Side-chain swaps in an antibody against a bacterial MPN domain-containing protein

The surface this antibody covered on its target, a bacterial MPN domain-containing protein, spanned two helical stretches, the neighboring loops and a little of one strand. It mixed aromatic and aliphatic side chains with many polar and charged ones.

Target sequence: MGLFGFGKTAVHISRSVYEEILNHARESYPNECCGVLVGANYGGERKIFESHRATNANTDRAHDRYIIEANEFNLIDKMARSQSMDIMGFYHSHPDHPDKPSETDRQEGQTGYSYIIISVKGGKDTSMRSWMIEEDTSPFTEEKIKVLENQ

Starting antibody Fv: VH: QVQLQQSGPRLVRPSQTLSLTCAISGDSIDSSGYLWSWIRQSPSRGLEWLGRTYLRSGFENYYAVSVKSRITVNPDTSRNQFTLQLNSVTPEDTALYYCARVPRFGPKSGVFDYWGQGTLVTVSS VL: QSALTQPASVSGSPGQSITISCTGTSSGVGNLKYVSWYQQHPDKAPKVLLYDVSKRPSGVSSRFSGSKSGNTASLTISGLQAEDQADYHCSSKAGANTFVFGGGTKLTVL

Computed backbone of the complex, before any changes:
């Protein structure tokens, strides 16, 4: 199959955010953690400069489910826009499971965001991947994470 | 407390445009954690979700397939309201129309949590 | 045709239990994700009764319970009371940004 010049979005993340969300995932093990990614879009390239830990409102101890309240989202959105930034996406952790979307993740996913999923196996062994949904009924497709070394 | 107040004509002639307004108090249409929707209800079809709007650039409005060729939902931040326009109406568009809010996130995401009072629109010559 | 099928009507006597079903079809609503239920009294807007299949908002009686098995969600009302006489609607997501309602069920309390 010849490529037609697929310019898939990569998500760029500052070194400090990369380390912080891994740290959050380790600190939260064996529970899921979640948070919001803030940055800006530069000519079609999403760059993430901040992360904000969010309260996981899930009360039924489901290790593969997270809940961010709409009012919490609104507060973070207002803060980001006051700094001329936008919410670029979300992250959450999968304790002892792969860094791939679960069925619940697919049901809750929305178009227009980067979804970073962090695997934390045994509280130590970590990896992360980023995912997006292109259209309303599309499955998640992976996007490349590029870490910004000068950040 | 959040309230949704509807307004608009109750009689529309066939082939014309049905136009309704939903005014929001106790919340802002610019609240990015919520979607703003239109729903209609008729005896033959029950509740029918029509579409929703979202005010952030780079995000699209979404509409039900049954009406997507004829419908527009527009936000208006200056008046804190959103509108429904349904073009080329027929008597089958006669229904009780509601606006509603939907949280995008949290345990109640996808749940229509606040509703307008309803507007019965009759499409007849 | 709605993508969610509900019985048109159900009835019961005070004190009894009844169940209202909501069945998804394969046309985009295969596994009823995040089912919600609404109660609607005459001349009133619908009101959230249950969300996420079985969760009750604050102020909703524990007489209302929900479950799901395969492509069918169920609303059960125990200890029927006269004020339970209303229309009941189920709803689910059809996609990441789209929604669907069931056809509705009229409950009569005899």
């Amino acid at each position: 199959m010849g490529l037609f010049g697929f310019g898939k979005t990569a998500v760029h993340i500052s070194r400090s955010v990369y380390e912080e969300i891994l740290n959050h995932a380790r600190e939260s093990y064996p529970n899921e953690c979640c948070g919001v990614l803030v940055g800006a879009n530069y000519g079609g390239e999403r760059k993430i400069f901040e992360s904000h830990r969010a309260t996981n409102a899930n009360t039924d101890r489901a290790h593969d489910r997270y809940i961010i309240e709409a009012n919490e989202f609104n507060l973070i959105d207002k803060m980001a826009r006051s700094q001329s930034m936008d919410i670029m996406g979300f992250y959450h952790s999968h304790p002892d499971h792969p860094d791939k979307p679960s069925e619940t993740d697919r049901q809750e996913g929305q178009t227009g965001y980067s979804y970073i999923i962090i695997s934390v196996k045994g509280g130590k062994d970590t990896s992360m991947r980023s995912w997006m949904i292109e259209e309303d009924t599309s499955p998640f497709t992976e996007e490349k994470i590029k870490v910004l070394e000068n950040q | 407390q959040v309230q949704l107040q509807q307004s608009g004509p109750r009689l529309v002639r066939p082939s014309q445009t049905l136009s309704l307004t939903c005014a929001i108090s106790g919340d802002s249409i610019d609240s990015s954690g919520y979607l703003w929707s239109w729903i209609r209800q008729s005896p033959s079809r029950g509740l029918e979700w029509l579409g929703r709007t979202y005010l952030r650039s780079g995000f699209e409005n979404y509409y039900a397939v049954s009406v997507k060729s004829r419908i527009t939902v527009n936000p208006d931040t200056s008046r804190n309201q959103f509108t429904l326009q349904l073009n080329s109406v027929t008597p089958e568009d006669t229904a009780l129309y509601y606006c509603a809010r939907v949280p995008r996130f949290g345990p109640k995401s996808g749940v229509f949590d606040y509703w307008g009072q309803g507007t019965l629109v009759t499409v007849s010559s | 045709q709605s993508a969610l099928t509900q019985p048109a009507s159900v009835s019961g006597s005070p004190g009894q239990s009844i169940t209202i079903s909501c069945t998804g079809t394969s046309s985009g609503v295969g596994n009823l994700k995040y089912v919600s239920w609404y109660q609607q009294h005459p001349d009133k807007a619908p009101k959230v009764l249950l969300y996420d299949v079985s969760k009750r908002p604050s102020g909703v009686s524990s007489r209302f319970s929900g479950s799901k098995s395969g492509n069918t969600a169920s609303l059960t009302i125990s200890g029927l009371q006269a004020e339970d006489q209303a229309d009941y609607h189920c709803s689910s997501k059809a996609g990441a940004n789209t929604f669907v309602f069931g056809g509705g069920t009229k409950l009569t309390v005899l």

All structures and binding outcomes here came from a predictive model, and none was measured. Antibody residues are marked HC (heavy chain) or LC (light chain) and numbered sequentially along each chain; unmarked residues belong to the target. Each mutant was made from the current lead, the best design so far, and compared with it.

The first mutant, LC L32S, replaced a CDR-L1 leucine that had no steady contact with the target. Predicted affinity rose, and this became the current lead. The serine only grazed Q107, so contacts do little to explain the gain.

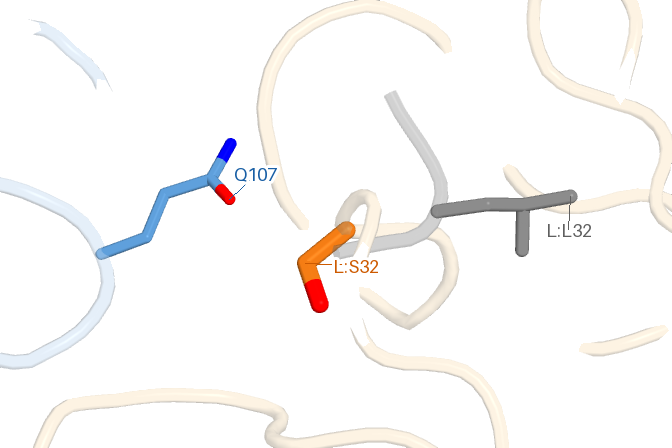
LC L32S near Q107, with the old side chain gray, the new one orange and target residues blue. These views use one predicted model apiece and draw its polar contacts as dashes; some don't hold up in repeat predictions, and the text doesn't count them.

HC D30E + HC P107Y changed a CDR-H1 aspartate salt-bridged to R81 and a CDR-H3 proline that brushed A57, I67 and E69. The model judged binding about as likely as before. The tyrosine packed against N58 and I67 and hydrogen-bonded with N58, T59 and D60, but the glutamate found no partner. Gains and losses may have cancelled.

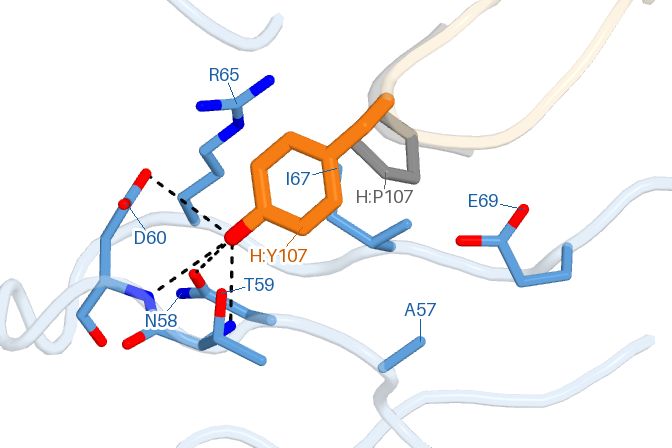
HC P107Y beside the target's A57 to D60 stretch, I67 and E69.

In CDR-L1, LC Y34I replaced a tyrosine that lay against R65, Q107 and E108 and hydrogen-bonded to E108. Predicted affinity hardly moved. The isoleucine scarcely reached E108, suggesting that the tyrosine's contacts contributed less than their appearance implied.

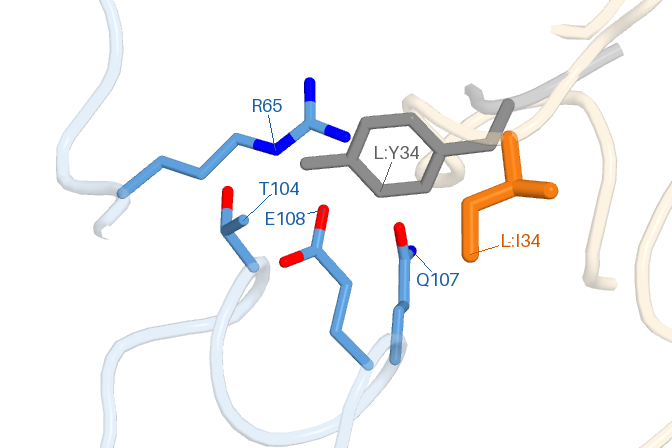
LC Y34I with the target's R65, Q107 and E108.

HC R104S + LC T98R altered a CDR-H3 arginine, which hydrogen-bonded to Q110 and Y113 and rested on Y113, and a CDR-L3 threonine bonded to D136. This mutant was far less likely to bind, by the model. The serine kept only the backbone bond to Q110, and a new salt bridge from LC R98 to D136 did not rescue the design. Either swap could have been responsible.

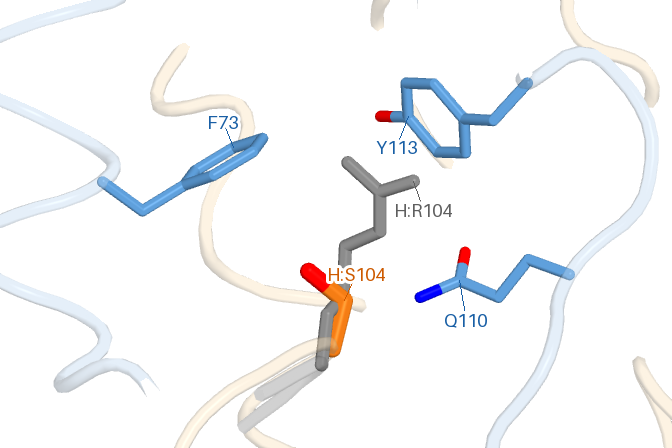
HC R104S with the target's F73, Q110 and Y113.

HC R104F changed only that arginine, the partner of Q110 and Y113. Predicted affinity fell. The ring settled against F73, Q110 and Y113 but made no hydrogen bonds, so this site probably needed polar interactions as well as bulk.

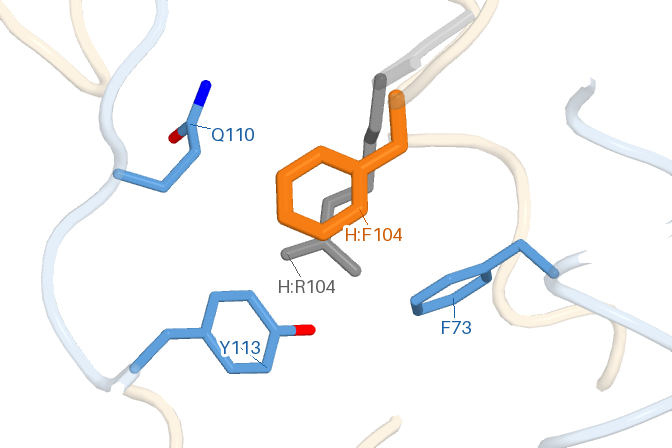
HC R104F among the target's F73, Q110 and Y113.

LC N97Y replaced a CDR-L3 asparagine hydrogen-bonded to T111 and D136. The prediction was essentially unchanged. The tyrosine bonded to Q110 and packed against it, apparently trading one set of contacts for another of similar worth.

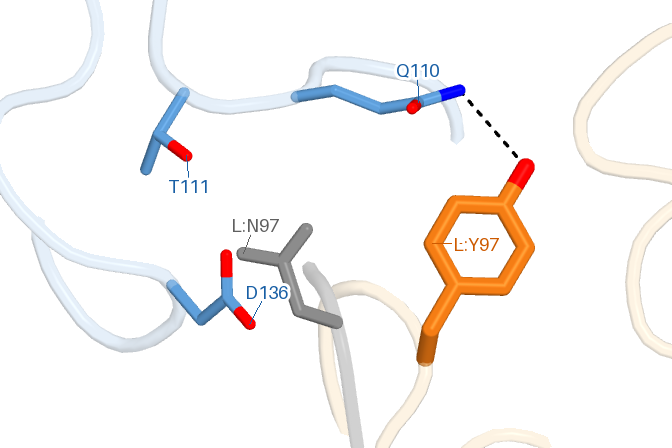
LC N97Y with the target's Q110, T111 and D136.

HC G106K + HC P107N changed the CDR-H3 glycine whose backbone hydrogen-bonded to the backbone of I68, along with the proline that skimmed A57, I67 and E69. Predicted affinity dropped sharply. The model could not place the antibody with confidence, leaving no contacts to interpret. Glycine permits unusual backbone angles and proline restricts them, so losing both may have reshaped the loop.

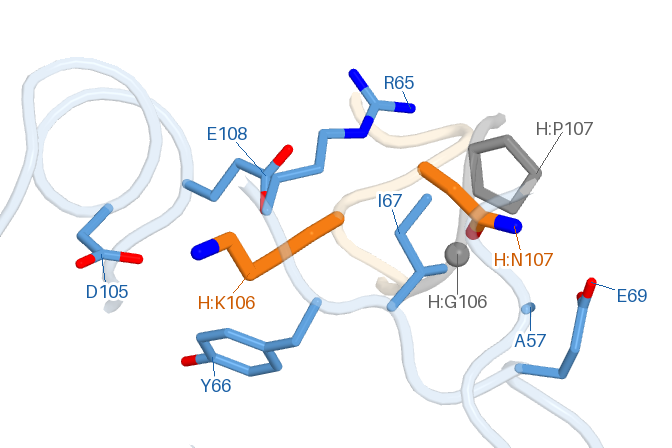
HC G106K + HC P107N laid onto the current lead's pose, near the target's Y66, I67 and E69.

In CDR-L3, LC A96Y + LC T98K swapped two residues that touched and hydrogen-bonded to D136. Binding was about equally likely, by the model. The tyrosine still held D136 through packing and a backbone bond, while the lysine made no lasting contact. The threonine's bond thus seemed dispensable.

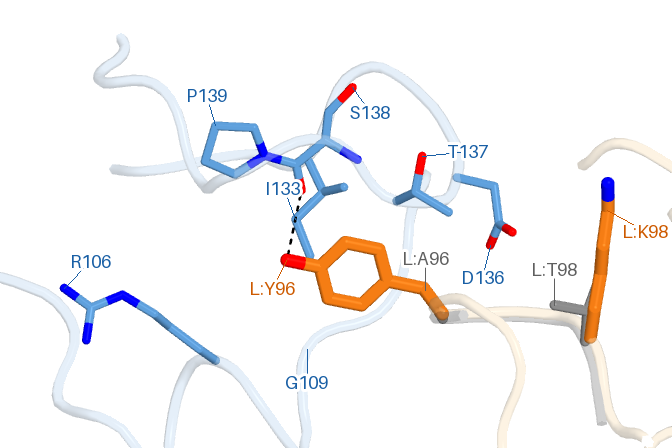
LC A96Y + LC T98K near the target's R106, D136 and T137.

HC G106V + LC Y34Q altered the glycine bonded to I68 and the tyrosine lying on R65, Q107 and E108. The model rated this mutant less likely to bind. Both new side chains leaned on E108, and the bond to I68 was gone. Since isoleucine had been tolerated in place of LC Y34, the valine was the likelier cause, though it was not tested alone.

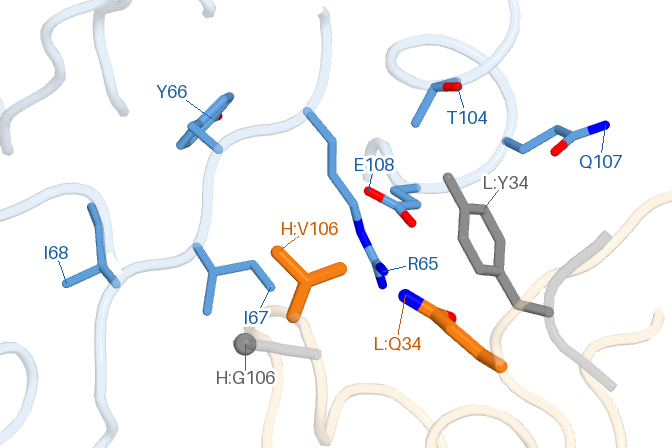
HC G106V + LC Y34Q with the target's R65, I68, Q107 and E108.

HC F105M + LC K33N replaced a CDR-H3 phenylalanine nestled among A70, F73, F90 and Q110, and a CDR-L1 lysine bonded to T104. Predicted affinity declined. The methionine retained only F73 and F90, and the asparagine bonded to R61. A flexible chain may have filled this aromatic patch less well than a ring, but the lysine's loss could also have mattered.

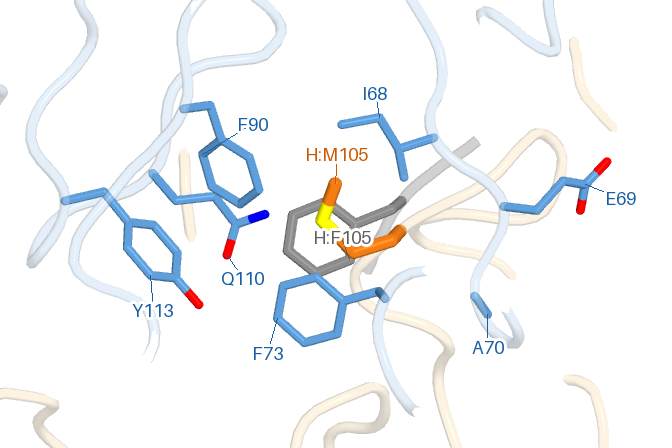
HC F105M with the target's A70, F73, F90 and Q110.

HC G106V + HC P107W again changed the glycine paired with I68 and the proline beside I67 and E69. Binding became far less likely, by the model, and no reliable arrangement of the complex emerged. A branched residue followed by a bulky one may have kept the loop from approaching the target's backbone.

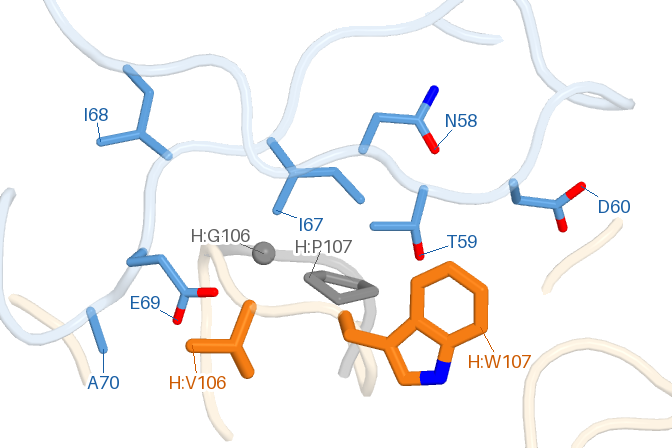
HC G106V + HC P107W near the target's I67, I68 and E69.

LC N31K + LC G95Y swapped a CDR-L1 asparagine with no steady partner and a CDR-L3 glycine that lightly touched D136 and T137. Predicted affinity rose, and both swaps joined LC L32S in the current lead. The tyrosine packed against D136 and T137, while the lysine just reached E103 and Q107. Added packing and a positive charge near acidic E103 could each have helped. The heavy chain also adjusted: HC D30 moved its salt bridge from R81 to K78, and HC R56 gave up D77 while gaining hydrogen bonds to R81 and T111.

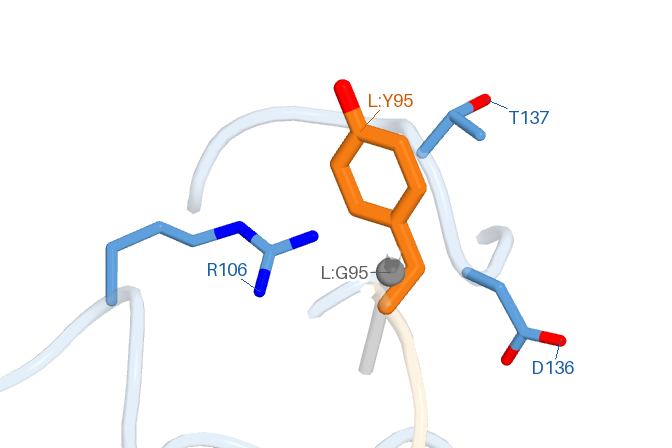
LC G95Y with the target's R106, D136 and T137.

HC S57W + HC P107I changed a CDR-H2 serine that grazed R81 and the CDR-H3 proline, which now rested on Y66 and E69. Predicted affinity stayed about level, so neither swap was kept. The tryptophan covered D86, G112 and Y113, and the isoleucine met I67 and made a backbone bond to E69. Losses elsewhere, including a salt bridge from LC K33 to E108, may have offset these gains.

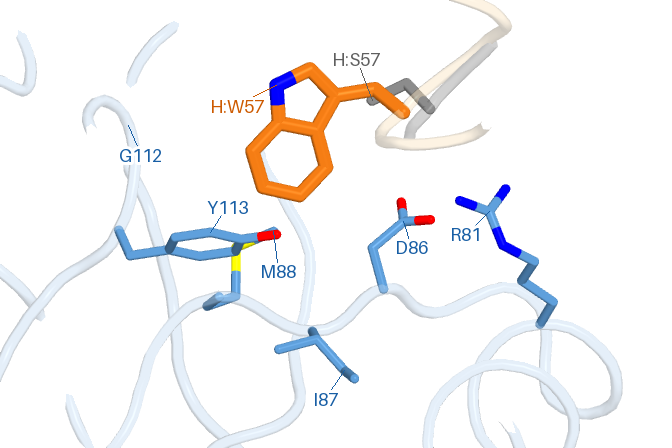
HC S57W with the target's R81, D86, G112 and Y113.

HC Y34F + HC G106F removed the hydroxyl from a CDR-H1 tyrosine that lay on A70 and hydrogen-bonded to N71, and added a ring to the glycine bonded to I68. A steep fall in predicted affinity followed, with no trustworthy placement of the antibody. This fitted a need for glycine, although the missing hydroxyl may have contributed.

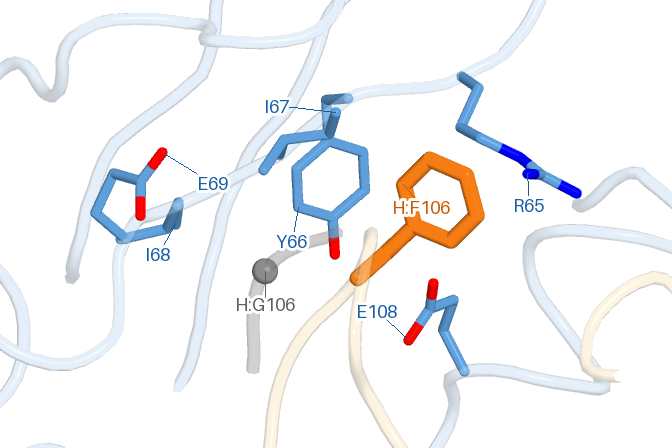
HC G106F beside the target's R65 to E69 stretch and E108.

HC S109K lengthened a CDR-H3 serine that had no consistent target contact. By the model, the mutant was less likely to bind. The lysine formed a salt bridge with E108, but HC D30 lost its own with K78. E108 already had a partner in LC K33, so another lysine perhaps added little.

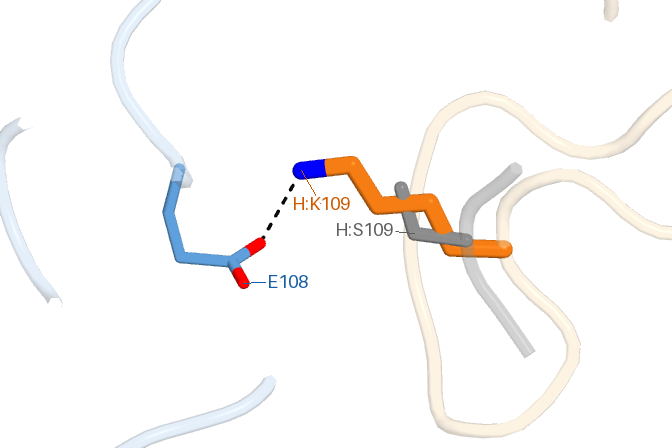
HC S109K with the target's E108.

In CDR-H1, HC S31D put a negative charge in place of a serine that brushed N74. Predicted affinity fell a long way. The aspartate packed against N74 and paired with K78, while HC D30 lost that pairing and the antibody shifted on the target. The adjacent aspartates may have competed for one lysine.

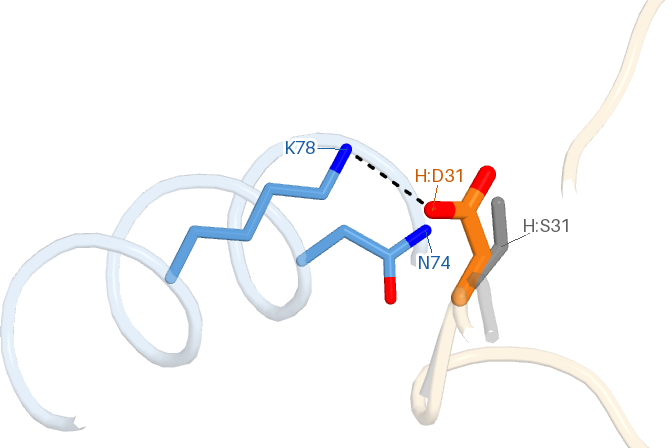
HC S31D with the target's N74 and K78.

HC G33A added a methyl group to a CDR-H1 glycine in light contact with A70, F73 and N74. The model found binding much less likely. The alanine pressed on F73 and N74, while HC S32 lost its backbone bond to N74, HC D30 its bridge to K78 and HC F105 its contact with I68. There was probably too little room against this helix even for a methyl.

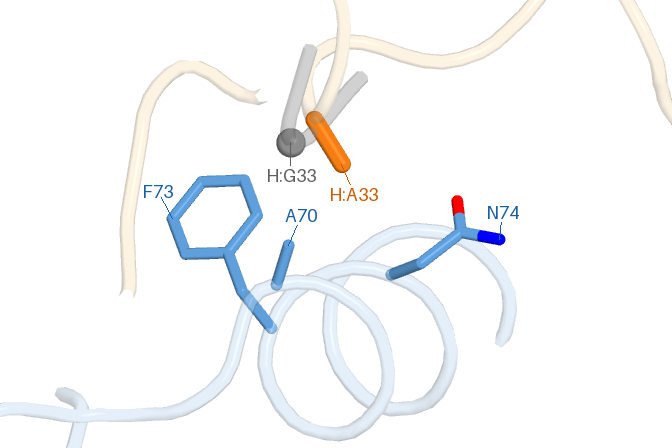
HC G33A against the target's A70, F73 and N74.

The best design overall carried LC N31K + LC L32S + LC G95Y. Its predicted affinity was far above that of the starting antibody, and its interface was modelled with confidence.

Final antibody Fv: VH: QVQLQQSGPRLVRPSQTLSLTCAISGDSIDSSGYLWSWIRQSPSRGLEWLGRTYLRSGFENYYAVSVKSRITVNPDTSRNQFTLQLNSVTPEDTALYYCARVPRFGPKSGVFDYWGQGTLVTVSS VL: QSALTQPASVSGSPGQSITISCTGTSSGVGKSKYVSWYQQHPDKAPKVLLYDVSKRPSGVSSRFSGSKSGNTASLTISGLQAEDQADYHCSSKAYANTFVFGGGTKLTVL

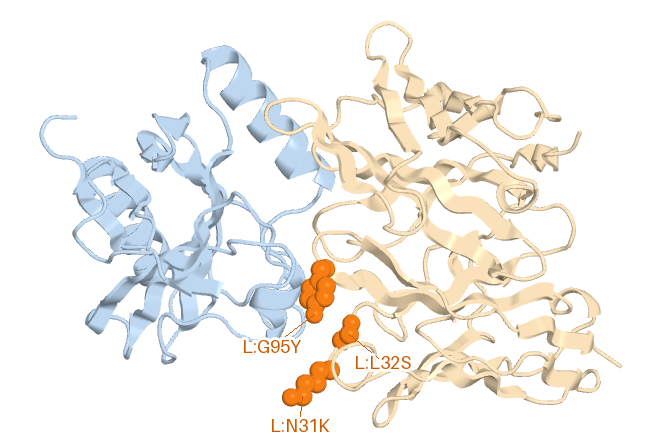
The final complex, with the target pale blue, the antibody pale orange and the side chains from LC N31K + LC L32S + LC G95Y as orange spheres.

Against this target, the predictions favored keeping the heavy chain's close fit: HC R104 to hydrogen-bond with Q110 and Y113, and tiny HC G33 against the helix bearing F73 and N74. Paired swaps also pointed, less directly, to aromatic HC F105 on F73 and F90, and to HC G106 for the backbone bond with I68. The gains came in the light chain, from a small polar residue at LC 32 and from lysine at LC 31 combined with a tyrosine at LC 95 lying on D136 and T137. LC 34, LC 96 to 98, HC 57 and HC 107 accepted some swaps without benefit. The predictions argued against replacing either heavy-chain glycine, and against an acid at HC 31 or a lysine at HC 109, where each new salt bridge came with the loss of the one between HC D30 and K78.